Our target is an FtsK gamma domain-containing protein from Candidatus Saccharibacteria.

Target sequence: MVAQPVQLDGKGGVVMDLSEGGDDKFKDAVRVVVERRKASTSMLQTRLGIGYQRAARIIEEMEERGIIGPQNGSKPRDVLISSPEELDELLAES

Starting minibinder: SPERERKEKLIQELANIVLDEELSEEEALAKAKEILGELGFSRVQTNNQLKLVKHAFEDGSKESREATYKSIKRTGRGAVRRMQ

A model of the two together, with the target as the first chain:
């Protein structure tokens, strides 16, 4: 029997951080990126008070979810979400 | 599954657009819209894929097109997984 002890919730919840959408700063980070039209690890470190590795993982997930474009040499990454409405639609897709 | 395999093939075709040096931006976007119409992505995900194609053609460099090719595949496959 694969009974998990008390867990989570929701959707057949599992590992909380992974099941609940990953890093708890992720949505805050996305809002900062869309508001500032800029996606960089240093900005996230400063604005959210997080370390480099955590900021880098958040940036990678944003790209995988189509929020930002790929690395673009020395140029800033493209921010693909144009409006708060698009952001809300994206985050509600879960 | 056959449906997932079909969608992954469409994502590959979409990504191939940014490597096609004979297409203009306008032709690439038209072709991308046709493929995206078959994928069934959300409006936001469809727009994001179109923006990736558009930005790759505006930049035009080999490096940008190759990075965008990989990004289209990664984000497209992620979107397919989330539809499941």
């Amino acid at each position: 029997m694969v009974a998990q002890p008390v867990q989570l919730d929701g959707k057949g919840g599992v590992v909380m951080d992974l099941s609940e959408g990953g890093d708890d700063k992720f949505k805050d980070a996305v809002r900062v990126v869309v508001e500032r039209r800029k996606a960089s690890t240093s900005m996230l470190q400063t604005r959210l008070g997080i370390g480099y590795q955590r900021a880098a993982r958040i940036i990678e997930e944003m790209e995988e979810r189509g929020i930002i474009g790929p690395q673009n040499g020395s140029k800033p990454r493209d921010v693909l979400i144009s409006s708060p409405e698009e952001l809300d639609e994206l985050l509600a897709e879960s | 599954s056959p449906e997932r395999e079909r969608k992954e093939k469409l994502i590959q075709e979409l990504a191939n657009i940014v490597l096609d040096e004979e297409l203009s931006e306008e032709e690439a976007l038209a072709k991308a819209k046709e493929i995206l119409g078959e994928l069934g992505f959300s409006r936001v995900q469809t727009n994001n894929q179109l923006k990736l194609v558009k930005h790759a053609f505006e930049d035009g460099s080999k490096e940008s097109r190759e990075a965008t090719y990989k990004s289209i595949k990664r984000t497209g496959r992620g979107a397919v997984r989330r539809m499941q």

Every structure and binding effect you will see here is a computed prediction, and none has been measured.

## Variant 1: position 67

We begin with Ala67Phe, on the binder's fourth helix, where the alanine rests against the target's Pro70. The predicted call is that binding drops sharply relative to the parent sequence, our best design so far. The model cannot place this binder reliably, so we have no new contacts to read. Perhaps a spot that fits a methyl group has no room for a ring.

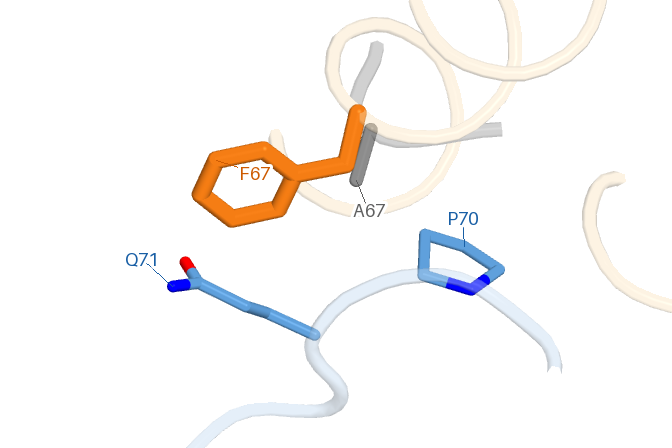
Ala67Phe beside the target's Pro70 and Gln71, with the old side chain in gray, the new one in orange and target residues in blue. Each close-up shows one of several predicted models, with close polar atoms joined by dashes; the description keeps to bonds found in a majority of the models.

## Variant 2: positions 59 and 67

Now take Asp59Tyr with Ala67Leu. Asp59, on the binder's third helix, forms a salt bridge with the target's Lys75, and Ala67 again sits on target Pro70. Once both swaps are in, predicted affinity is much lower, and we keep the parent sequence. No dependable pose emerges. The lost charge, the extra bulk or both could be responsible.

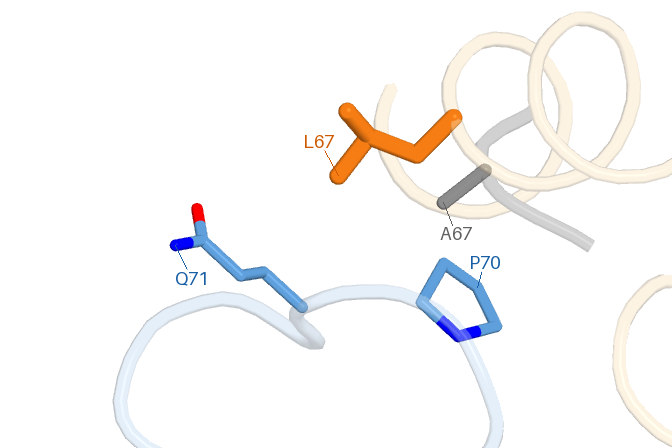
Ala67Leu, with the target's Pro70 and Gln71.

## Variant 3: position 55

His55Asn changes a third-helix residue that lies against the target's Asp78 and hydrogen-bonds to it. Under this swap, the modelled interface becomes stronger, and the variant becomes our parent sequence. Asparagine makes the same contacts, so they don't explain the gain. Its compact amide may simply meet the carboxylate more comfortably than a ring does.

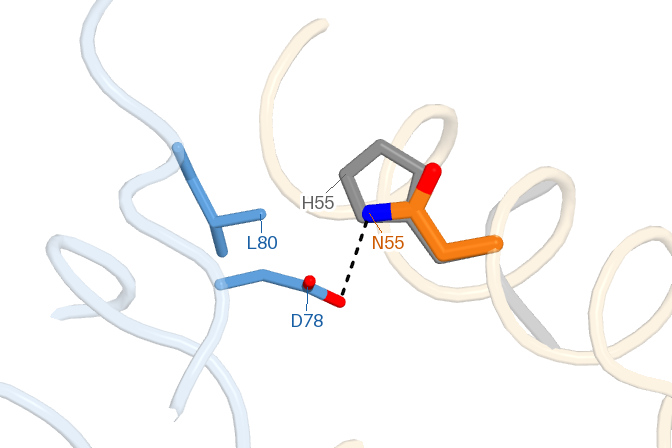
His55Asn near the target's Asp78 and Leu80, with the old binder laid onto the new pose.

## Variant 4: position 51

One turn back, we try Lys51Asn. This lysine lies along the target's Leu80, hydrogen-bonds to that residue's backbone and to Ser82, and pairs with Glu86. With the swap, the binder is predicted to hold the target less tightly, so lysine stays. Only the backbone hydrogen bond survives. Short, neutral asparagine probably cannot replace a long hydrocarbon chain with a charged tip.

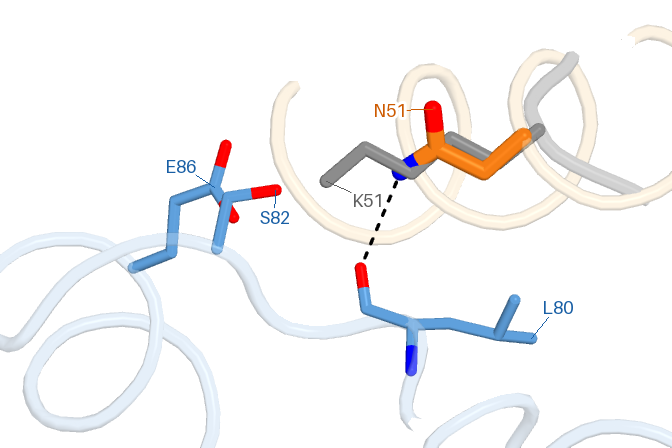
Lys51Asn, with the target's Leu80, Ser82 and Glu86.

## Variant 5: positions 4, 47 and 63

Here we combine Arg4Gln, Asn47Asp and Glu63Arg. The binder's Arg4, on the first helix, has no lasting target contact. Its Asn47, on the third, grazes target Glu86, and its Glu63, on the fourth, grazes target Asn72. The trio is expected to leave binding about as is, and we don't carry it forward.

Gln4 and Asp47 make no consistent contact, while Arg63 brushes the target's Asn72 and Gly73. Binder Lys51 loses its salt bridge to Glu86, so either that bridge can be spared or something offsets the loss.

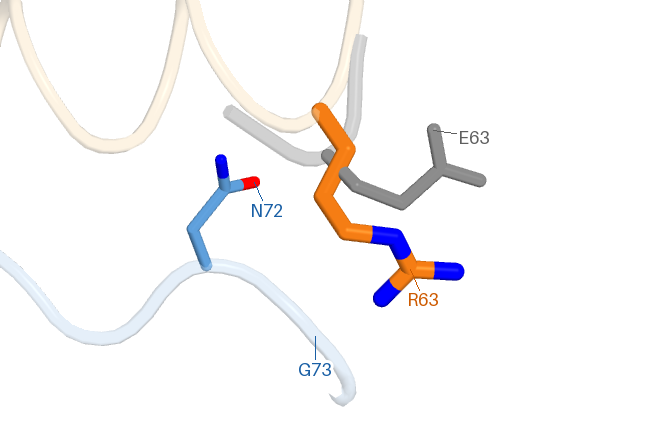
Glu63Arg, with the target's Asn72 and Gly73.

## Variant 6: position 81

Let's look at Arg81Ala, near the end of the fourth helix, where arginine pairs with the target's Glu64. The predicted call is little change in binding, and the parent sequence stands. Alanine makes no lasting contact, so the salt bridge seems to contribute little. Charge pairs at the edge of an interface often gain little over interacting with water.

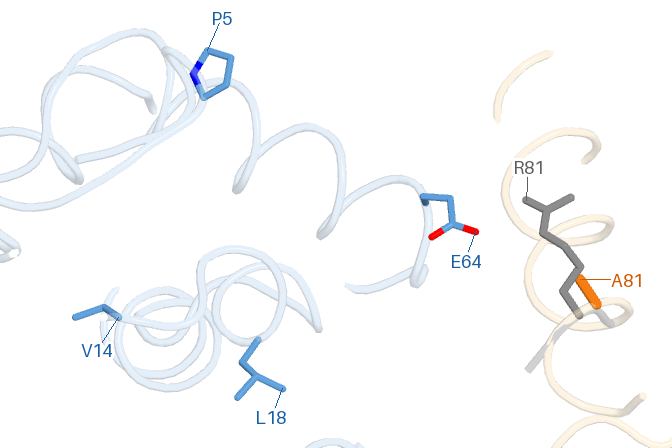
Arg81Ala, with the target's Glu64, Pro5, Val14 and Leu18.

## Variant 7: positions 43, 59 and 67

Next come Arg43Glu, Asp59Ala and Ala67Ile. Arg43, at the start of the binder's third helix, pairs with target Glu89, Asp59 pairs with target Lys75, and Ala67 meets target Pro70. Once these swaps are in, computed affinity is far lower, and we set them aside.

Both salt bridges vanish, although Ile67 touches the target's Pro70 and Asn72. Elsewhere, binder Asn48 stops nestling against target Gly66, and hydrogen bonds break from binder Lys51 to target Ser82 and from binder Ser71 to target Glu63. That suggests a shifted fit, which we cannot pin on any one swap.

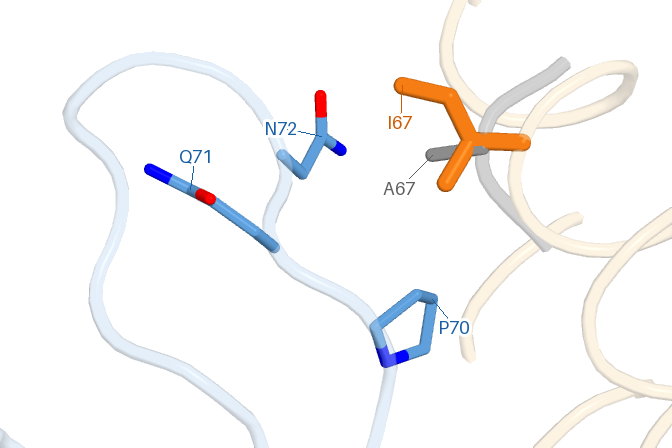
Ala67Ile, with the target's Pro70, Gln71 and Asn72.

## Variant 8: position 55

Asn55Asp alters the binder's amide that touches and hydrogen-bonds to the target's Asp78. Under this swap, the predicted interface becomes much weaker, so we keep asparagine. Two negative charges now sit close together. Binder Lys51 also loses its links to target Ser82 and Glu86, and binder Asn48 its snug fit against Gly66. The shape has hardly changed, so the likely cause is repulsion replacing a hydrogen bond that both histidine and asparagine can donate.

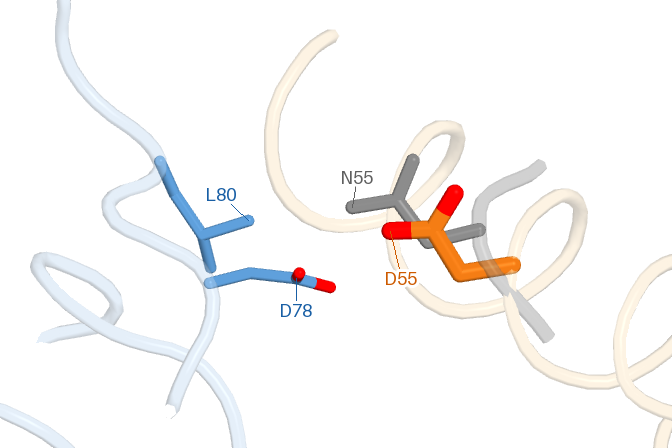
Asn55Asp, with the target's Asp78 and Leu80.

## Variant 9: position 74

Arg74Asp reverses the charge of a fourth-helix residue paired with the target's Glu60. With this swap, the binder appears in the model to bind less tightly, and arginine stays. Aspartate only skims target Glu64, and a new bridge from binder Arg82 to that glutamate doesn't make up the difference. This acidic stretch of target helix presumably prefers a long, positive partner.

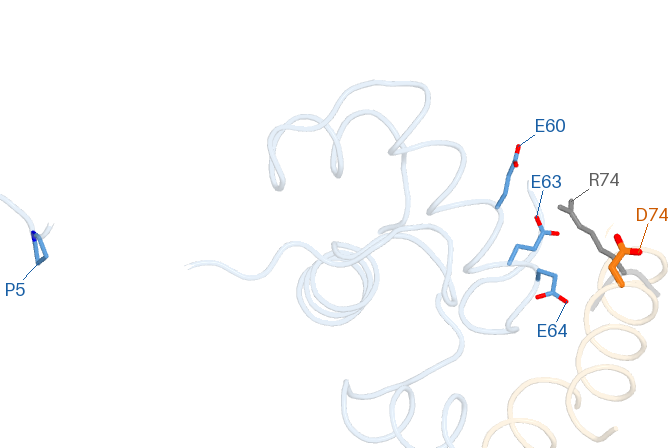
Arg74Asp, with the target's Glu60, Glu63, Glu64 and Pro5.

## Variant 10: position 43

Arg43Ile puts a branched hydrocarbon where the binder pairs with target Glu89. It is expected to weaken binding, so the parent sequence remains. Isoleucine finds no stable partner. Farther away, binder Asn48 loses its close fit to target Gly66, and binder Arg74 its bridge to target Glu60. Arginine's reach and charge may help seat the whole binder.

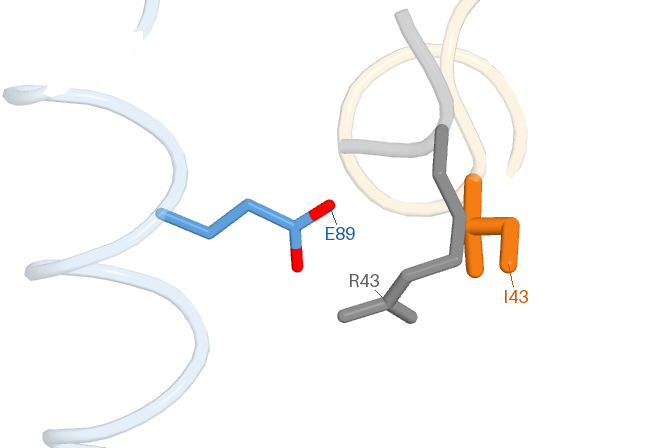
Arg43Ile, with the target's Glu89.

## Variant 11: position 78

Now look at Gly78Ala, in the binder's fourth helix, where glycine hardly reaches the target's Glu64. The predicted call is enhanced binding, and this becomes the parent sequence. The new methyl group settles against Glu64, probably filling a small gap. Alanine also favors a helix more than glycine does, which may steady this segment.

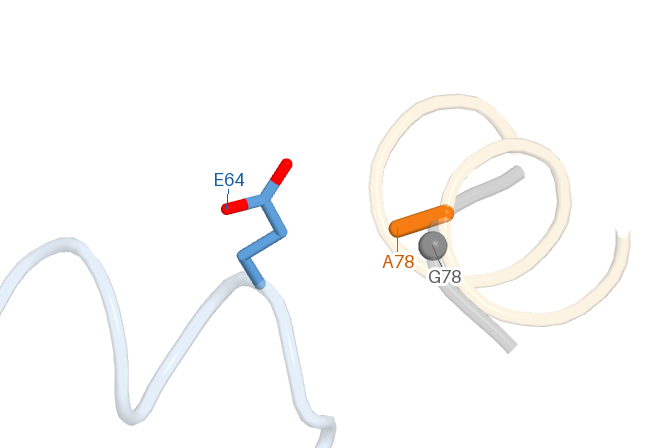
Gly78Ala, with the target's Glu64.

## Variant 12: positions 43, 74 and 78

This variant combines Arg43Lys, Arg74Gln and Ala78Gly. Binder Arg43 pairs with target Glu89, and Ala78 rests on target Glu64. In the current parent sequence, Arg74 bridges to target Glu60 and Glu63 and hydrogen-bonds to the Glu60 backbone. Once the swaps are in, predicted affinity is much lower, and we keep none of them.

Lys43 and Gly78 only graze their partners, and Gln74 merely leans on Glu64. Binder Asn55 gains packing against target Asp78, and binder Asp59 a hydrogen bond to target Asn72, evidently too little to compensate. Undoing the alanine probably costs something, but we cannot divide up the loss.

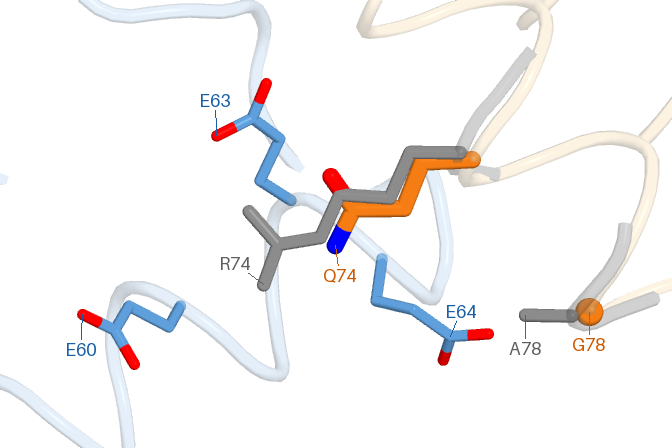
Arg74Gln and Ala78Gly, with the target's Glu60, Glu63 and Glu64.

## Variant 13: position 63

We turn to Glu63Ser. The binder's glutamate now hydrogen-bonds to the backbone of target Gly73. Under this swap, the modelled interface becomes neither clearly stronger nor weaker, so the parent sequence stands. Serine hydrogen-bonds to the target's Asn72 instead, apparently an even trade along the same loop.

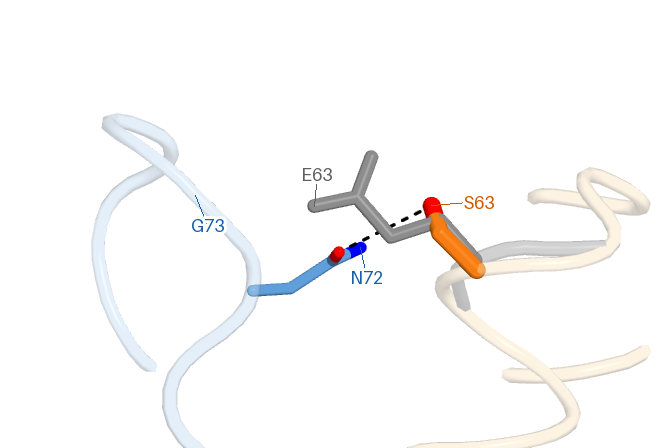
Glu63Ser, with the target's Asn72 and Gly73.

## Variant 14: positions 63 and 75

Here Glu63Ser, which replaces that same partner of target Gly73, comes with Thr75Val. Thr75, on the binder's fourth helix, lies against target Glu64. With the pair, the binder is predicted to bind more tightly, and both swaps enter the parent sequence.

Ser63 again bonds to target Asn72, and Val75 covers target Gly66 as well as Glu64. Binder Ala67 gains contact with Asn72, while binder Asn48 loses packing against Gly66. Since serine alone makes little difference, valine probably drives the gain, at least in this pairing. It keeps threonine's shape but trades a hydroxyl for a methyl, which is easier to bury.

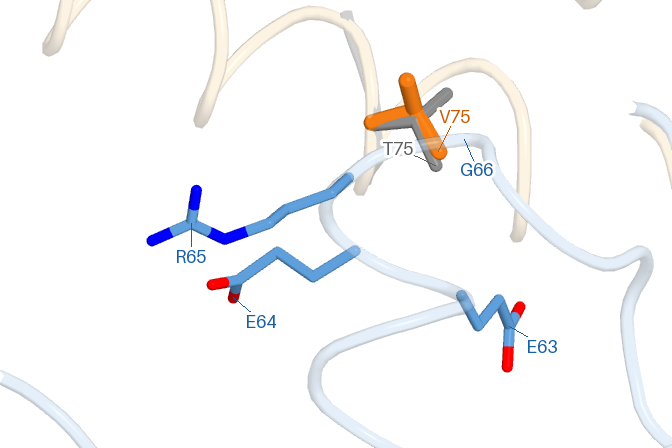
Thr75Val, with the target's Glu63, Glu64, Arg65 and Gly66.

## Variant 15: positions 45, 49 and 64

Consider Gln45Leu, Gln49Met and Ser64Ala. On the binder's third helix, Gln45 now has no lasting contact and Gln49 grazes target Gly66. On the fourth, Ser64 brushes target Asn72 and Lys75. The set is expected to improve binding, and we carry all three forward.

Leu45 only skims the target's Arg65 and Gly66, Met49 has no consistent partner, and Ala64 brushes Asn72, which binder Ala67 no longer lies against. These contacts don't explain the gain. The new residues are all less polar and good helix formers, which may help, but none can be credited individually.

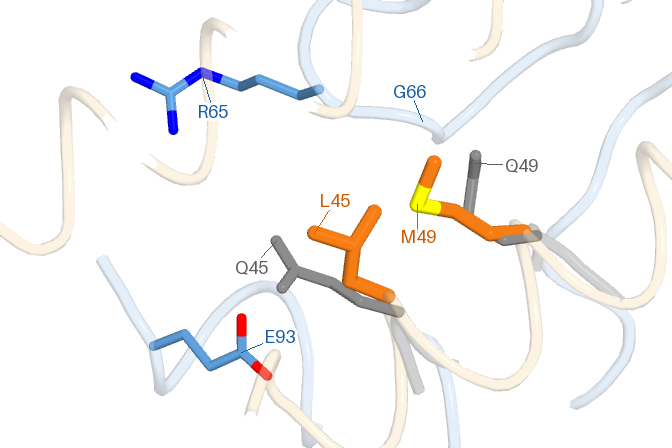
Gln45Leu and Gln49Met, with the target's Arg65, Gly66 and Glu93.

## Variant 16: position 67

Let's look at Ala67Ser, where the binder's alanine sits on target Pro70. The predicted call is essentially unchanged binding, so alanine stays. Serine keeps the proline contact, though binder Ser63 loses its hydrogen bond to target Asn72. Set beside the bulkier residues tried here, this suggests that size matters more than polarity.

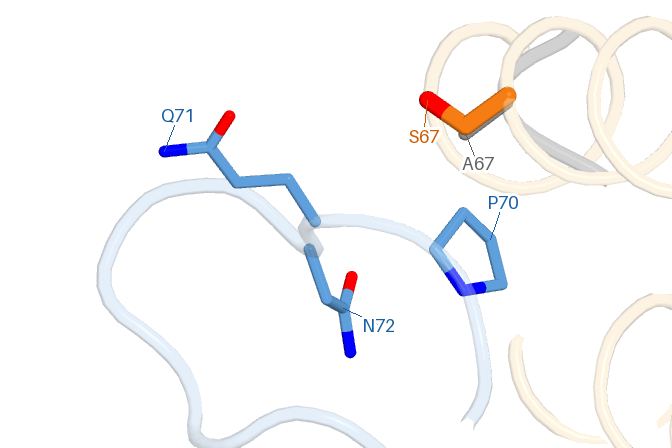
Ala67Ser, with the target's Pro70, Gln71 and Asn72.

## What this target wants

Our best design is variant 15, which carries Gln45Leu, Gln49Met, His55Asn, Glu63Ser, Ser64Ala, Thr75Val and Gly78Ala. It is predicted to bind far better than the starting design, with a confidently modelled interface.

Its sequence is: SPERERKEKLIQELANIVLDEELSEEEALAKAKEILGELGFSRVLTNNMLKLVKNAFEDGSKSAREATYKSIKRVGRAAVRRMQ

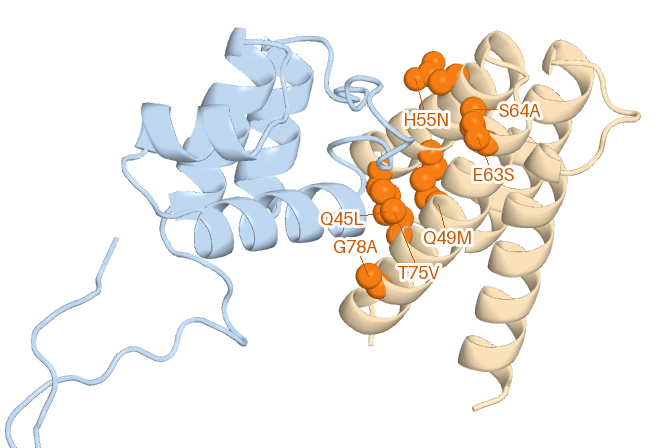
The whole final complex, with the target in pale blue, the binder in pale orange and side chains that differ from the start as orange spheres.

The predictions favor long, positive side chains at selected places on this acidic surface: binder Arg43 facing target Glu89, Lys51 reaching across Leu80 to Ser82 and Glu86, and Arg74 facing Glu60 and Glu63. Binder Arg81 seems dispensable. Opposite target Asp78, they favor a compact, neutral hydrogen-bond donor, Asn55.

They also favor modest nonpolar residues, binder Val75 and Ala78, against the target's Glu64 and Gly66 patch, and alanine or serine at 67 over target Pro70. Binder position 63 is tolerant, while Leu45, Met49 and Ala64 are supported only as a group. The binder's Ser42, Val44, Asn48, Leu52, Asp59 and Ser71 also make contacts, but none is tested on its own.

Above all, the predictions argue against bulk at binder position 67, negative charge at 55 or 74, and short, uncharged replacements at 43 or 51.